Researcher: What surface of the target does this nanobody cover?

Modeller: The target is a bacterial DUF4258 domain-containing protein. The nanobody lies across a short strand and the helices around it, where hydrophobic side chains mix with charged ones. All structures and binding outcomes here are computed predictions, with no laboratory measurement behind them.

Researcher: I number each chain sequentially, without an antibody numbering scheme.

The target sequence is: MDILTIRKKIAAGNFNIVDHALTEAFKDGISVNDIIYCINNGKIIETYPSRKRCLIFSMLNLDIPLHVAVDYSSEEIDIMTAYIPDSRSWIKFQIRKRGKK

The starting nanobody is: QVQLVESGGGLVQPGGSLRLSCAASGFTFSKSYMNWVRQPPGKGLEWVSGISGNGDLITYADSVEGRFTIIRDNDKKMVYLQMTSLKTEDTAVYYCAKDFYVFKVRGETHLISDSEGQGTQVTVSS

Computed backbone of the complex, before any changes:
Amino acid sequence: MDILTIRKKIAAGNFNIVDHALTEAFKDGISVNDIIYCINNGKIIETYPSRKRCLIFSMLNLDIPLHVAVDYSSEEIDIMTAYIPDSRSWIKFQIRKRGKK
Amino acid sequence: QVQLVESGGGLVQPGGSLRLSCAASGFTFSKSYMNWVRQPPGKGLEWVSGISGNGDLITYADSVEGRFTIIRDNDKKMVYLQMTSLKTEDTAVYYCAKDFYVFKVRGETHLISDSEGQGTQVTVSS
């Protein structure tokens, strides 16, 4: 799945935000607009083809990184989670660290 | 301040054509996702079509694909909706909208919009 296809589905209203994703995003001060911004302006940094999922990264502002996990297994895409990545787990918020050292 | 002004609506017969126009000002038009949305009589807003700032992503609702064409002119700060093969079901007030999105939570439809104009009436009737 490429990013342009995901953006087309977002634009067409063919997406669902799972309740857990919205609840957890809200706790971090992340809005639906921030999630949409991340998809429209970010890039795919990880793919999980067997589960038909990918992880999208963008900087919302100069200081706030956002990760959005997308499930594309159905006609509508599902936003499975949105979170501010921990710098202890990610190099430049894009490369997953091993062993969290 | 964002301003969006629609025009070009009217009364047409089924099978007819119309071209809607939207004049935009007060924002960086070439970087904004622009939409046409409509409100049929007694119903909520329905997304119709969208176009990305540079025009490389164009999308349509299933109900209008193949009949309607969205066009933008970044030099004139205009967006258009060319409507053909009009049906009575297309009767609605049509709005130009900036950064309009539709999504679902728990199967319920939600809308988010930055700005929209006052609308232009399209009536398709024999």

Each candidate is compared with the baseline, the best design so far. What happens with F103→W and R106→E together in the binder?

Modeller: F103 rests against target F15, I17 and V32, while R106 forms a salt bridge with target D19. The pair is predicted to impair binding. No reliable pose emerges. Tryptophan may be too bulky and glutamate may repel D19, but their effects cannot be separated.

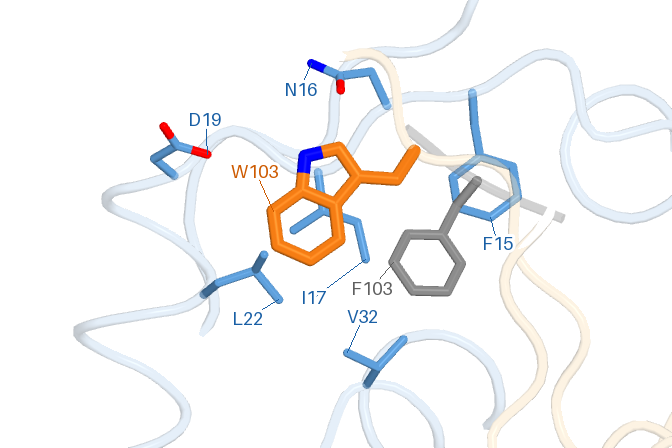
F103→W is shown with target F15, I17 and V32, with the old side chain gray, the new one orange and target residues blue. The close-ups each come from a single predicted structure, whose polar contacts are dashed; only those that persist from model to model count as bonds in the text.

Researcher: What about F103→L alone, at that same patch of target F15, I17 and V32?

Modeller: Predicted binding is weaker, and the binder's placement is uncertain. Leucine is hydrophobic too, but probably cannot cover the patch as a broad, flat ring does.

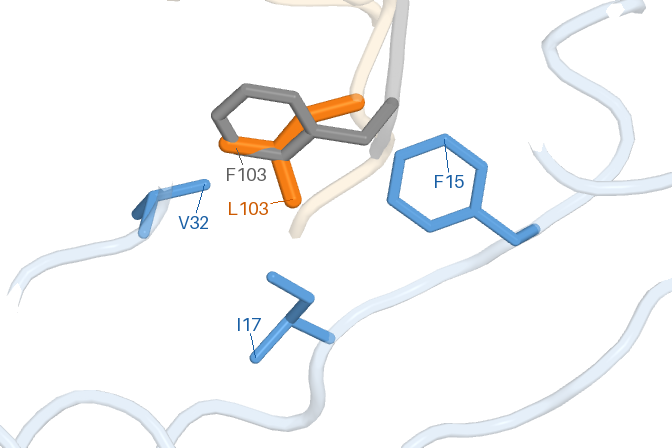
F103→L is shown beside target F15, I17 and V32.

Researcher: And if T59→D accompanies F103→L?

Modeller: T59 lies against K8 and A11 on a target helix, apart from the patch under F103. This candidate is predicted to be harmful and has no dependable pose. Since the leucine swap is unfavorable by itself, the aspartate's part is unclear.

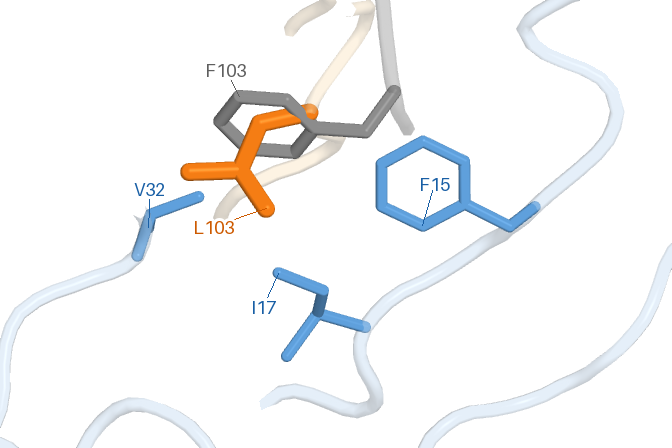
F103→L is overlaid on the earlier pose, near target F15, I17 and V32.

Researcher: Binder L57 touches target R7 and K8. How does L57→I fare?

Modeller: It is predicted to improve binding, and I57 joins the baseline. Isoleucine keeps both contacts and also reaches target L4, although binder W47 and T59 lose touch with target A11. Branching closer to the backbone may fit this helix face better, where the long stems of arginine and lysine offer a nonpolar surface.

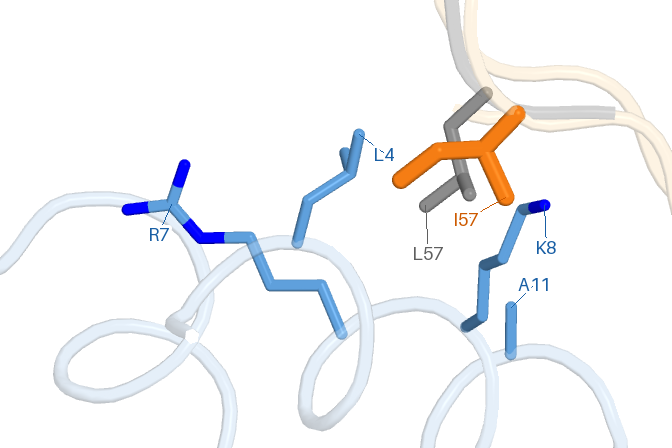
L57→I is shown with target L4, R7, K8 and A11.

Researcher: What does K104→D do?

Modeller: K104 makes backbone hydrogen bonds with the backbone of target F15 and I17, contacts N16, and forms a salt bridge with E76. The swap is predicted to impair binding severely. The complex cannot be placed with confidence, but a likely cause is that aspartate sets a negative charge near the acidic E76.

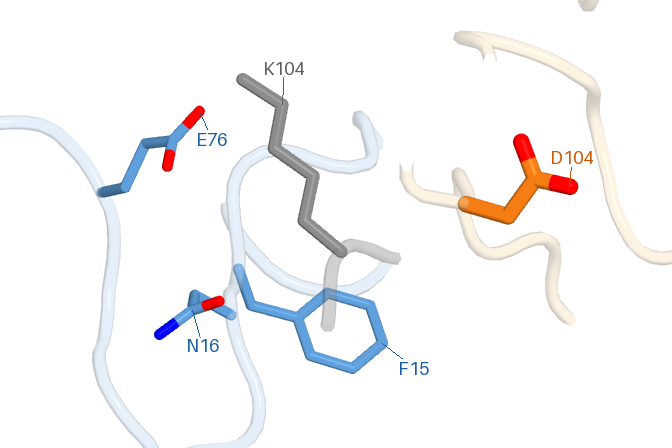
K104→D is overlaid on the earlier pose, beside target F15, N16 and E76.

Researcher: Suppose it is K104→S, a neutral residue where lysine meets the target strand and E76.

Modeller: Predicted binding is again much weaker, with no trustworthy pose. Serine could in principle make the same backbone bonds, so the lysine side chain itself seems to matter, probably through its reach and positive charge. K104 stays.

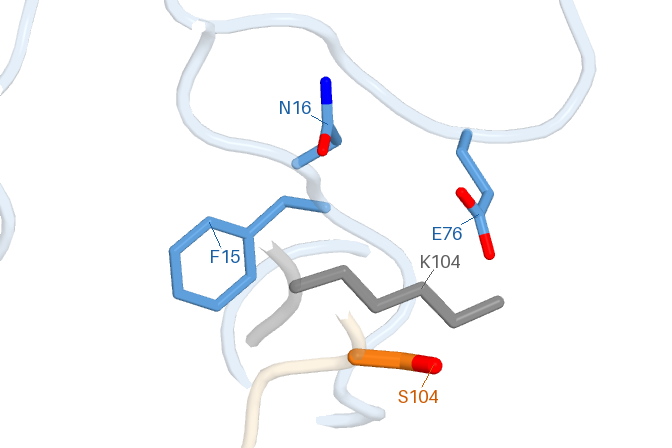
K104→S is placed on the earlier pose, with target F15, N16 and E76.

Researcher: Binder Y33 leans on target A11. What comes of Y33→N?

Modeller: Predicted binding is much stronger, so N33 is carried forward. The asparagine only grazes target N40, which does not explain so large a gain. Removing a bulky ring may let the neighboring residues settle more comfortably against the helix.

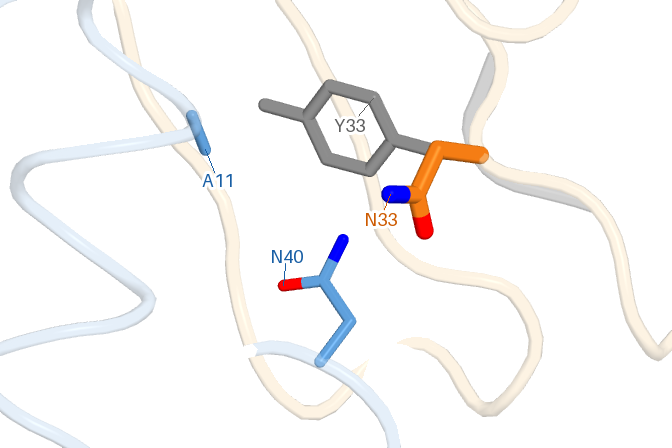
Y33→N is shown with target A11 and N40.

Researcher: How about T59→V with V102→F?

Modeller: In the current baseline, T59 touches target A12, and V102 just brushes target G13 and F15. Together the swaps are predicted to be helpful, and both enter the baseline. V59 covers target A11 and A12, while F102 lies over A12 and G13. These small residues probably leave a shallow surface that suits nonpolar partners, though this candidate alone cannot divide the credit.

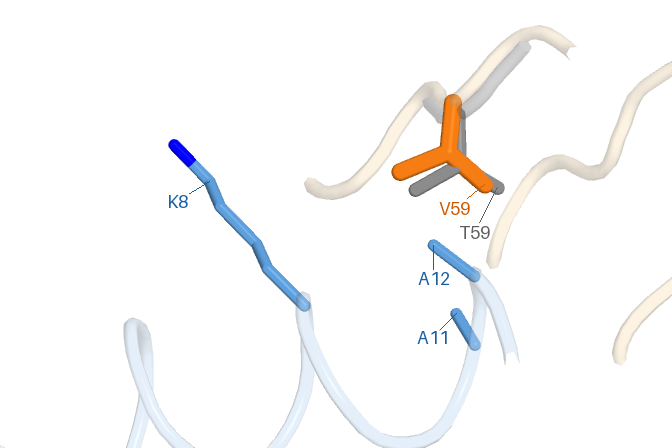
T59→V is shown against target K8, A11 and A12.

Researcher: With V59 on those two target alanines, what is the effect of V59→L?

Modeller: It is predicted to be very harmful. There is no reliable pose to inspect, but the space over the alanines may be too tight for the longer leucine. Hydrophobic character alone does not appear to be enough.

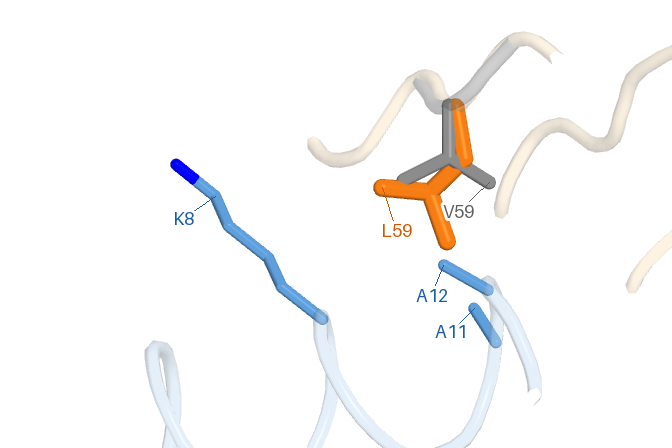
V59→L is overlaid on the earlier pose, by target K8, A11 and A12.

Researcher: Take V59→P and F102→Y, where the present residues cover target A11, A12 and G13.

Modeller: That combination is predicted to impair binding greatly. Yet P59 still touches both alanines, and Y102 keeps the contacts with A12 and G13 while adding a hydrogen bond to the A12 backbone. The contacts do not account for the loss. Proline may strain the binder's own backbone, or the hydroxyl may be costly to take out of water.

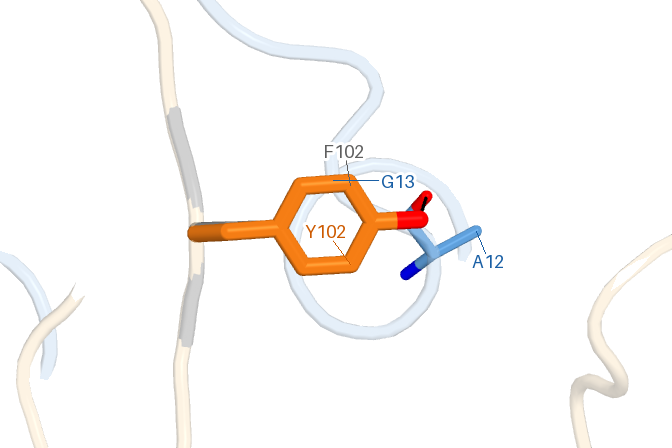
F102→Y is shown with target A12 and G13.

Researcher: F103 still sits on target F15, I17 and V32. How does F103→L do in this baseline?

Modeller: Predicted binding is far weaker, and no clear pose results. The swaps adopted elsewhere apparently do not make up for the surface that the ring supplies.

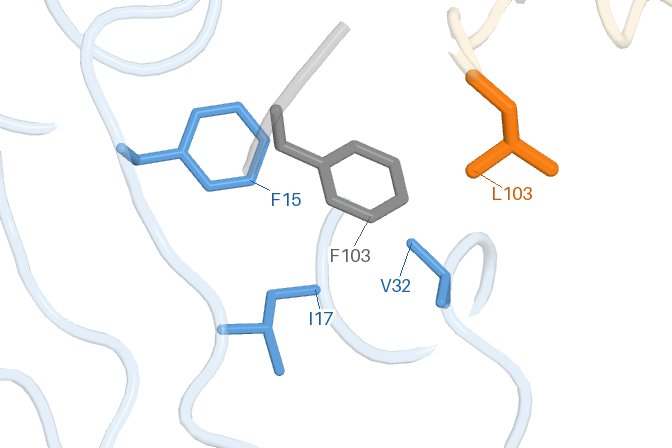
F103→L is laid onto the earlier pose, among target F15, I17 and V32.

Researcher: What if V59→T puts threonine back over target A11 and A12, with F102 kept?

Modeller: The reversal is predicted to be harmful. Threonine touches target K8 and A12 but no longer A11. The two side chains are nearly the same shape, so a methyl group probably suits this spot better than a hydroxyl. This isolates a contribution from V59, which remains in the baseline.

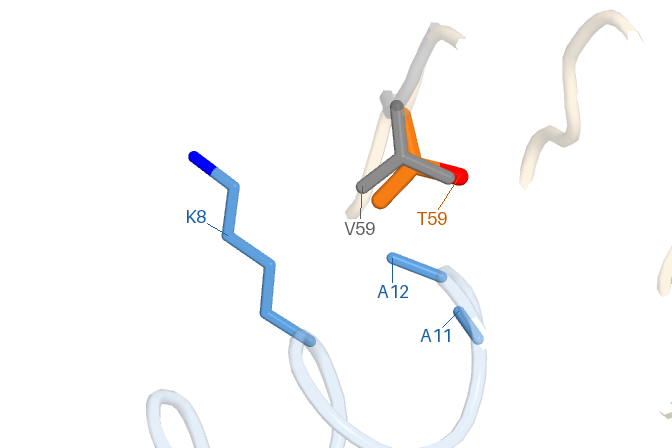
V59→T is shown near target K8, A11 and A12.

Researcher: What is predicted for V105→Y plus I112→F?

Modeller: V105 contacts target L22, and I112 contacts target V32. With both changed, predicted binding is much weaker. Y105 spreads across target I17, D19 and L22 and hydrogen bonds to D19, and binder K104 gains packing against target N16 and E76. However, F112 finds no lasting contact, and binder Y101 loses both its contact with target I10 and its hydrogen bond to N40. The larger rings may shift the loop, gaining on one side at greater cost to the other.

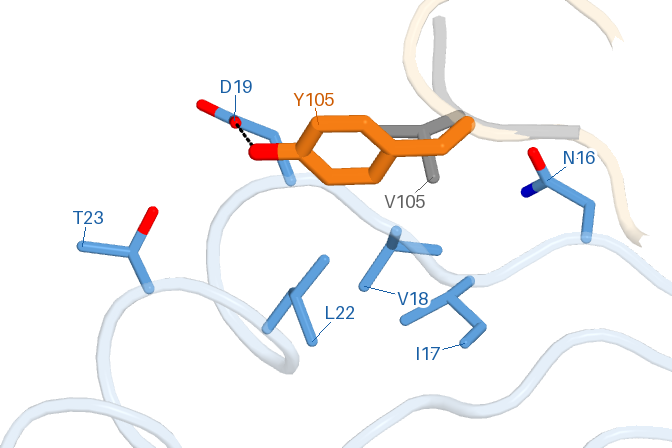
V105→Y is shown with target I17, D19, L22 and their neighbors.

Researcher: And F102→P combined with K104→R?

Modeller: F102 covers target A12 and G13, while K104 pairs with the strand and bridges to E76. These swaps are predicted to be strongly harmful. R104 preserves the backbone bonds and salt bridge and touches target N16, and binder Y101 picks up target A11. P102 keeps only G13. Losing the ring or stiffening the loop could be responsible, but arginine cannot be cleared without a separate candidate.

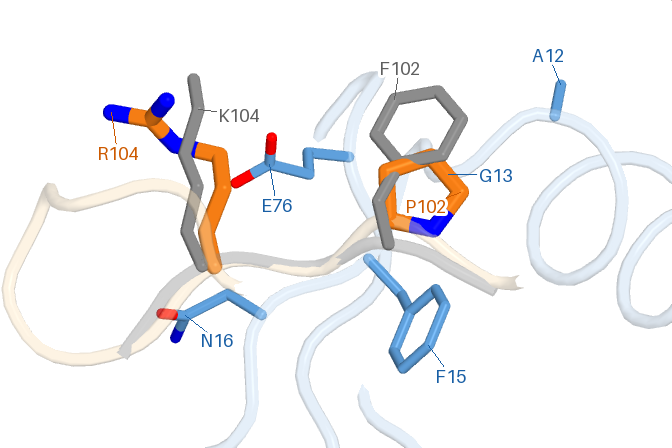
K104→R and F102→P are shown with target A12, G13, F15, N16 and E76.

Researcher: How does V59→Y behave where valine meets target A11 and A12?

Modeller: It is predicted to impair binding sharply, leaving the binder without a convincing placement. As with leucine, the side chain probably needs more room than the helix allows.

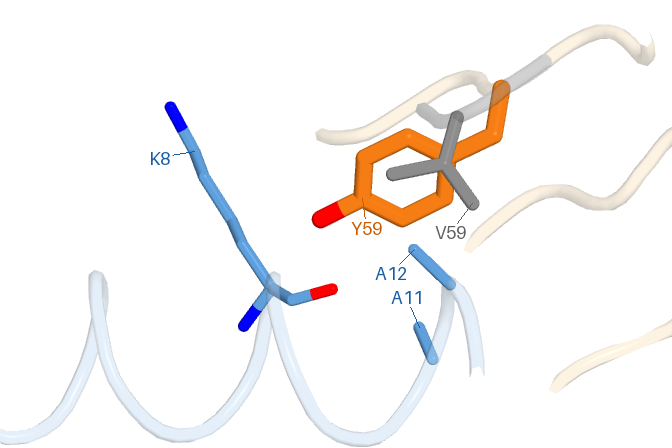
V59→Y is overlaid on the earlier pose, with target K8, A11 and A12.

Researcher: Consider V59→F and I112→N, changing the residues on the target's alanine pair and on its V32.

Modeller: Much weaker binding is predicted, and the pose is unresolved. Phenylalanine may crowd the alanines, while polar asparagine may be a poor partner for V32. Either or both could contribute.

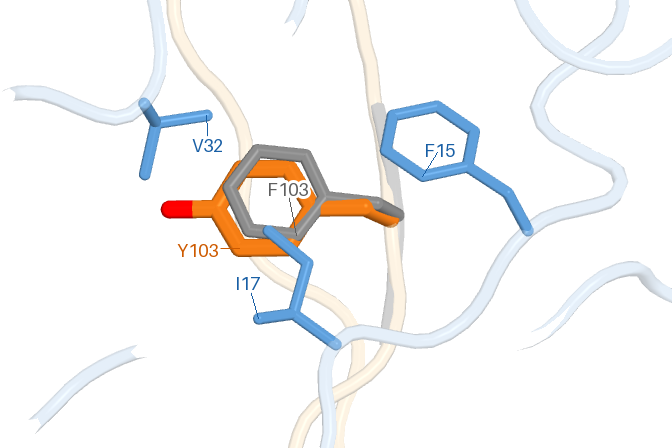
V59→F is set on the earlier pose, beside target K8, A11 and A12.

Researcher: What about F102→H with F103→L?

Modeller: The first ring covers target A12 and G13, and the second F15, I17 and V32. Replacing both is predicted to be very harmful, with no dependable pose. F103→L alone already carries a large penalty in this baseline, so little can be inferred about histidine.

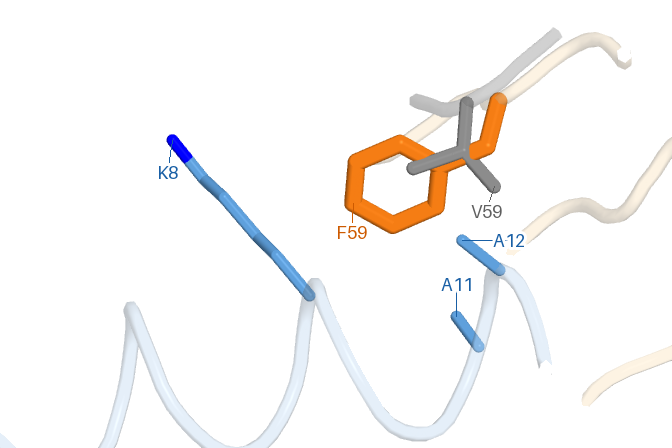

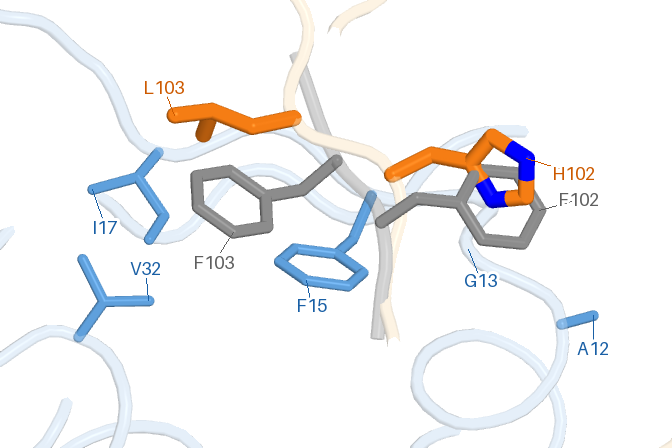

F102→H and F103→L are shown with target A12, G13, F15, I17 and V32.

Researcher: Which design comes out best overall?

Modeller: The one carrying Y33→N, L57→I, T59→V and V102→F. Its predicted binding is much stronger than that of the start, and its interface is modelled with confidence.

Its sequence is: QVQLVESGGGLVQPGGSLRLSCAASGFTFSKSNMNWVRQPPGKGLEWVSGISGNGDIIVYADSVEGRFTIIRDNDKKMVYLQMTSLKTEDTAVYYCAKDFYFFKVRGETHLISDSEGQGTQVTVSS

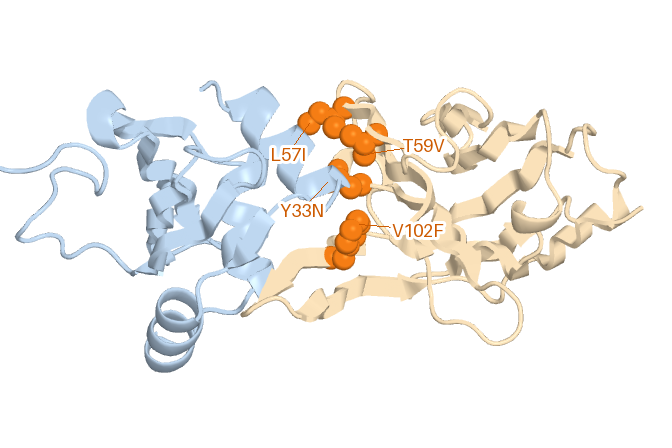
The whole final complex is shown with the target pale blue, the binder pale orange and the side chains that differ from the start as orange spheres.

Researcher: What does this target want from a binder?

Modeller: The predictions favor a loop that pairs with the target strand at F15 and I17, with positive side chains facing the nearby acids: K104 toward target E76 and R106 toward target D19. The hydrophobic patch of target F15, I17 and V32 is best served by phenylalanine at binder position 103. Even F103→Y, which keeps all those contacts, gives much weaker predicted binding, perhaps because its hydroxyl suits the patch poorly. Around it, binder Y101 meets target I10, I36 and N40, while V105 and I112 cover target L22 and V32.

Along the target helix from R7 to A12, the predictions favor compact, branched, nonpolar residues, I57 and V59, with W47 and F102 alongside and asparagine rather than tyrosine at 33. They argue against extra bulk at 59, an acidic or small neutral residue at 104, and replacing the ring at 103. An added contact or hydrogen bond is no guarantee of stronger predicted binding.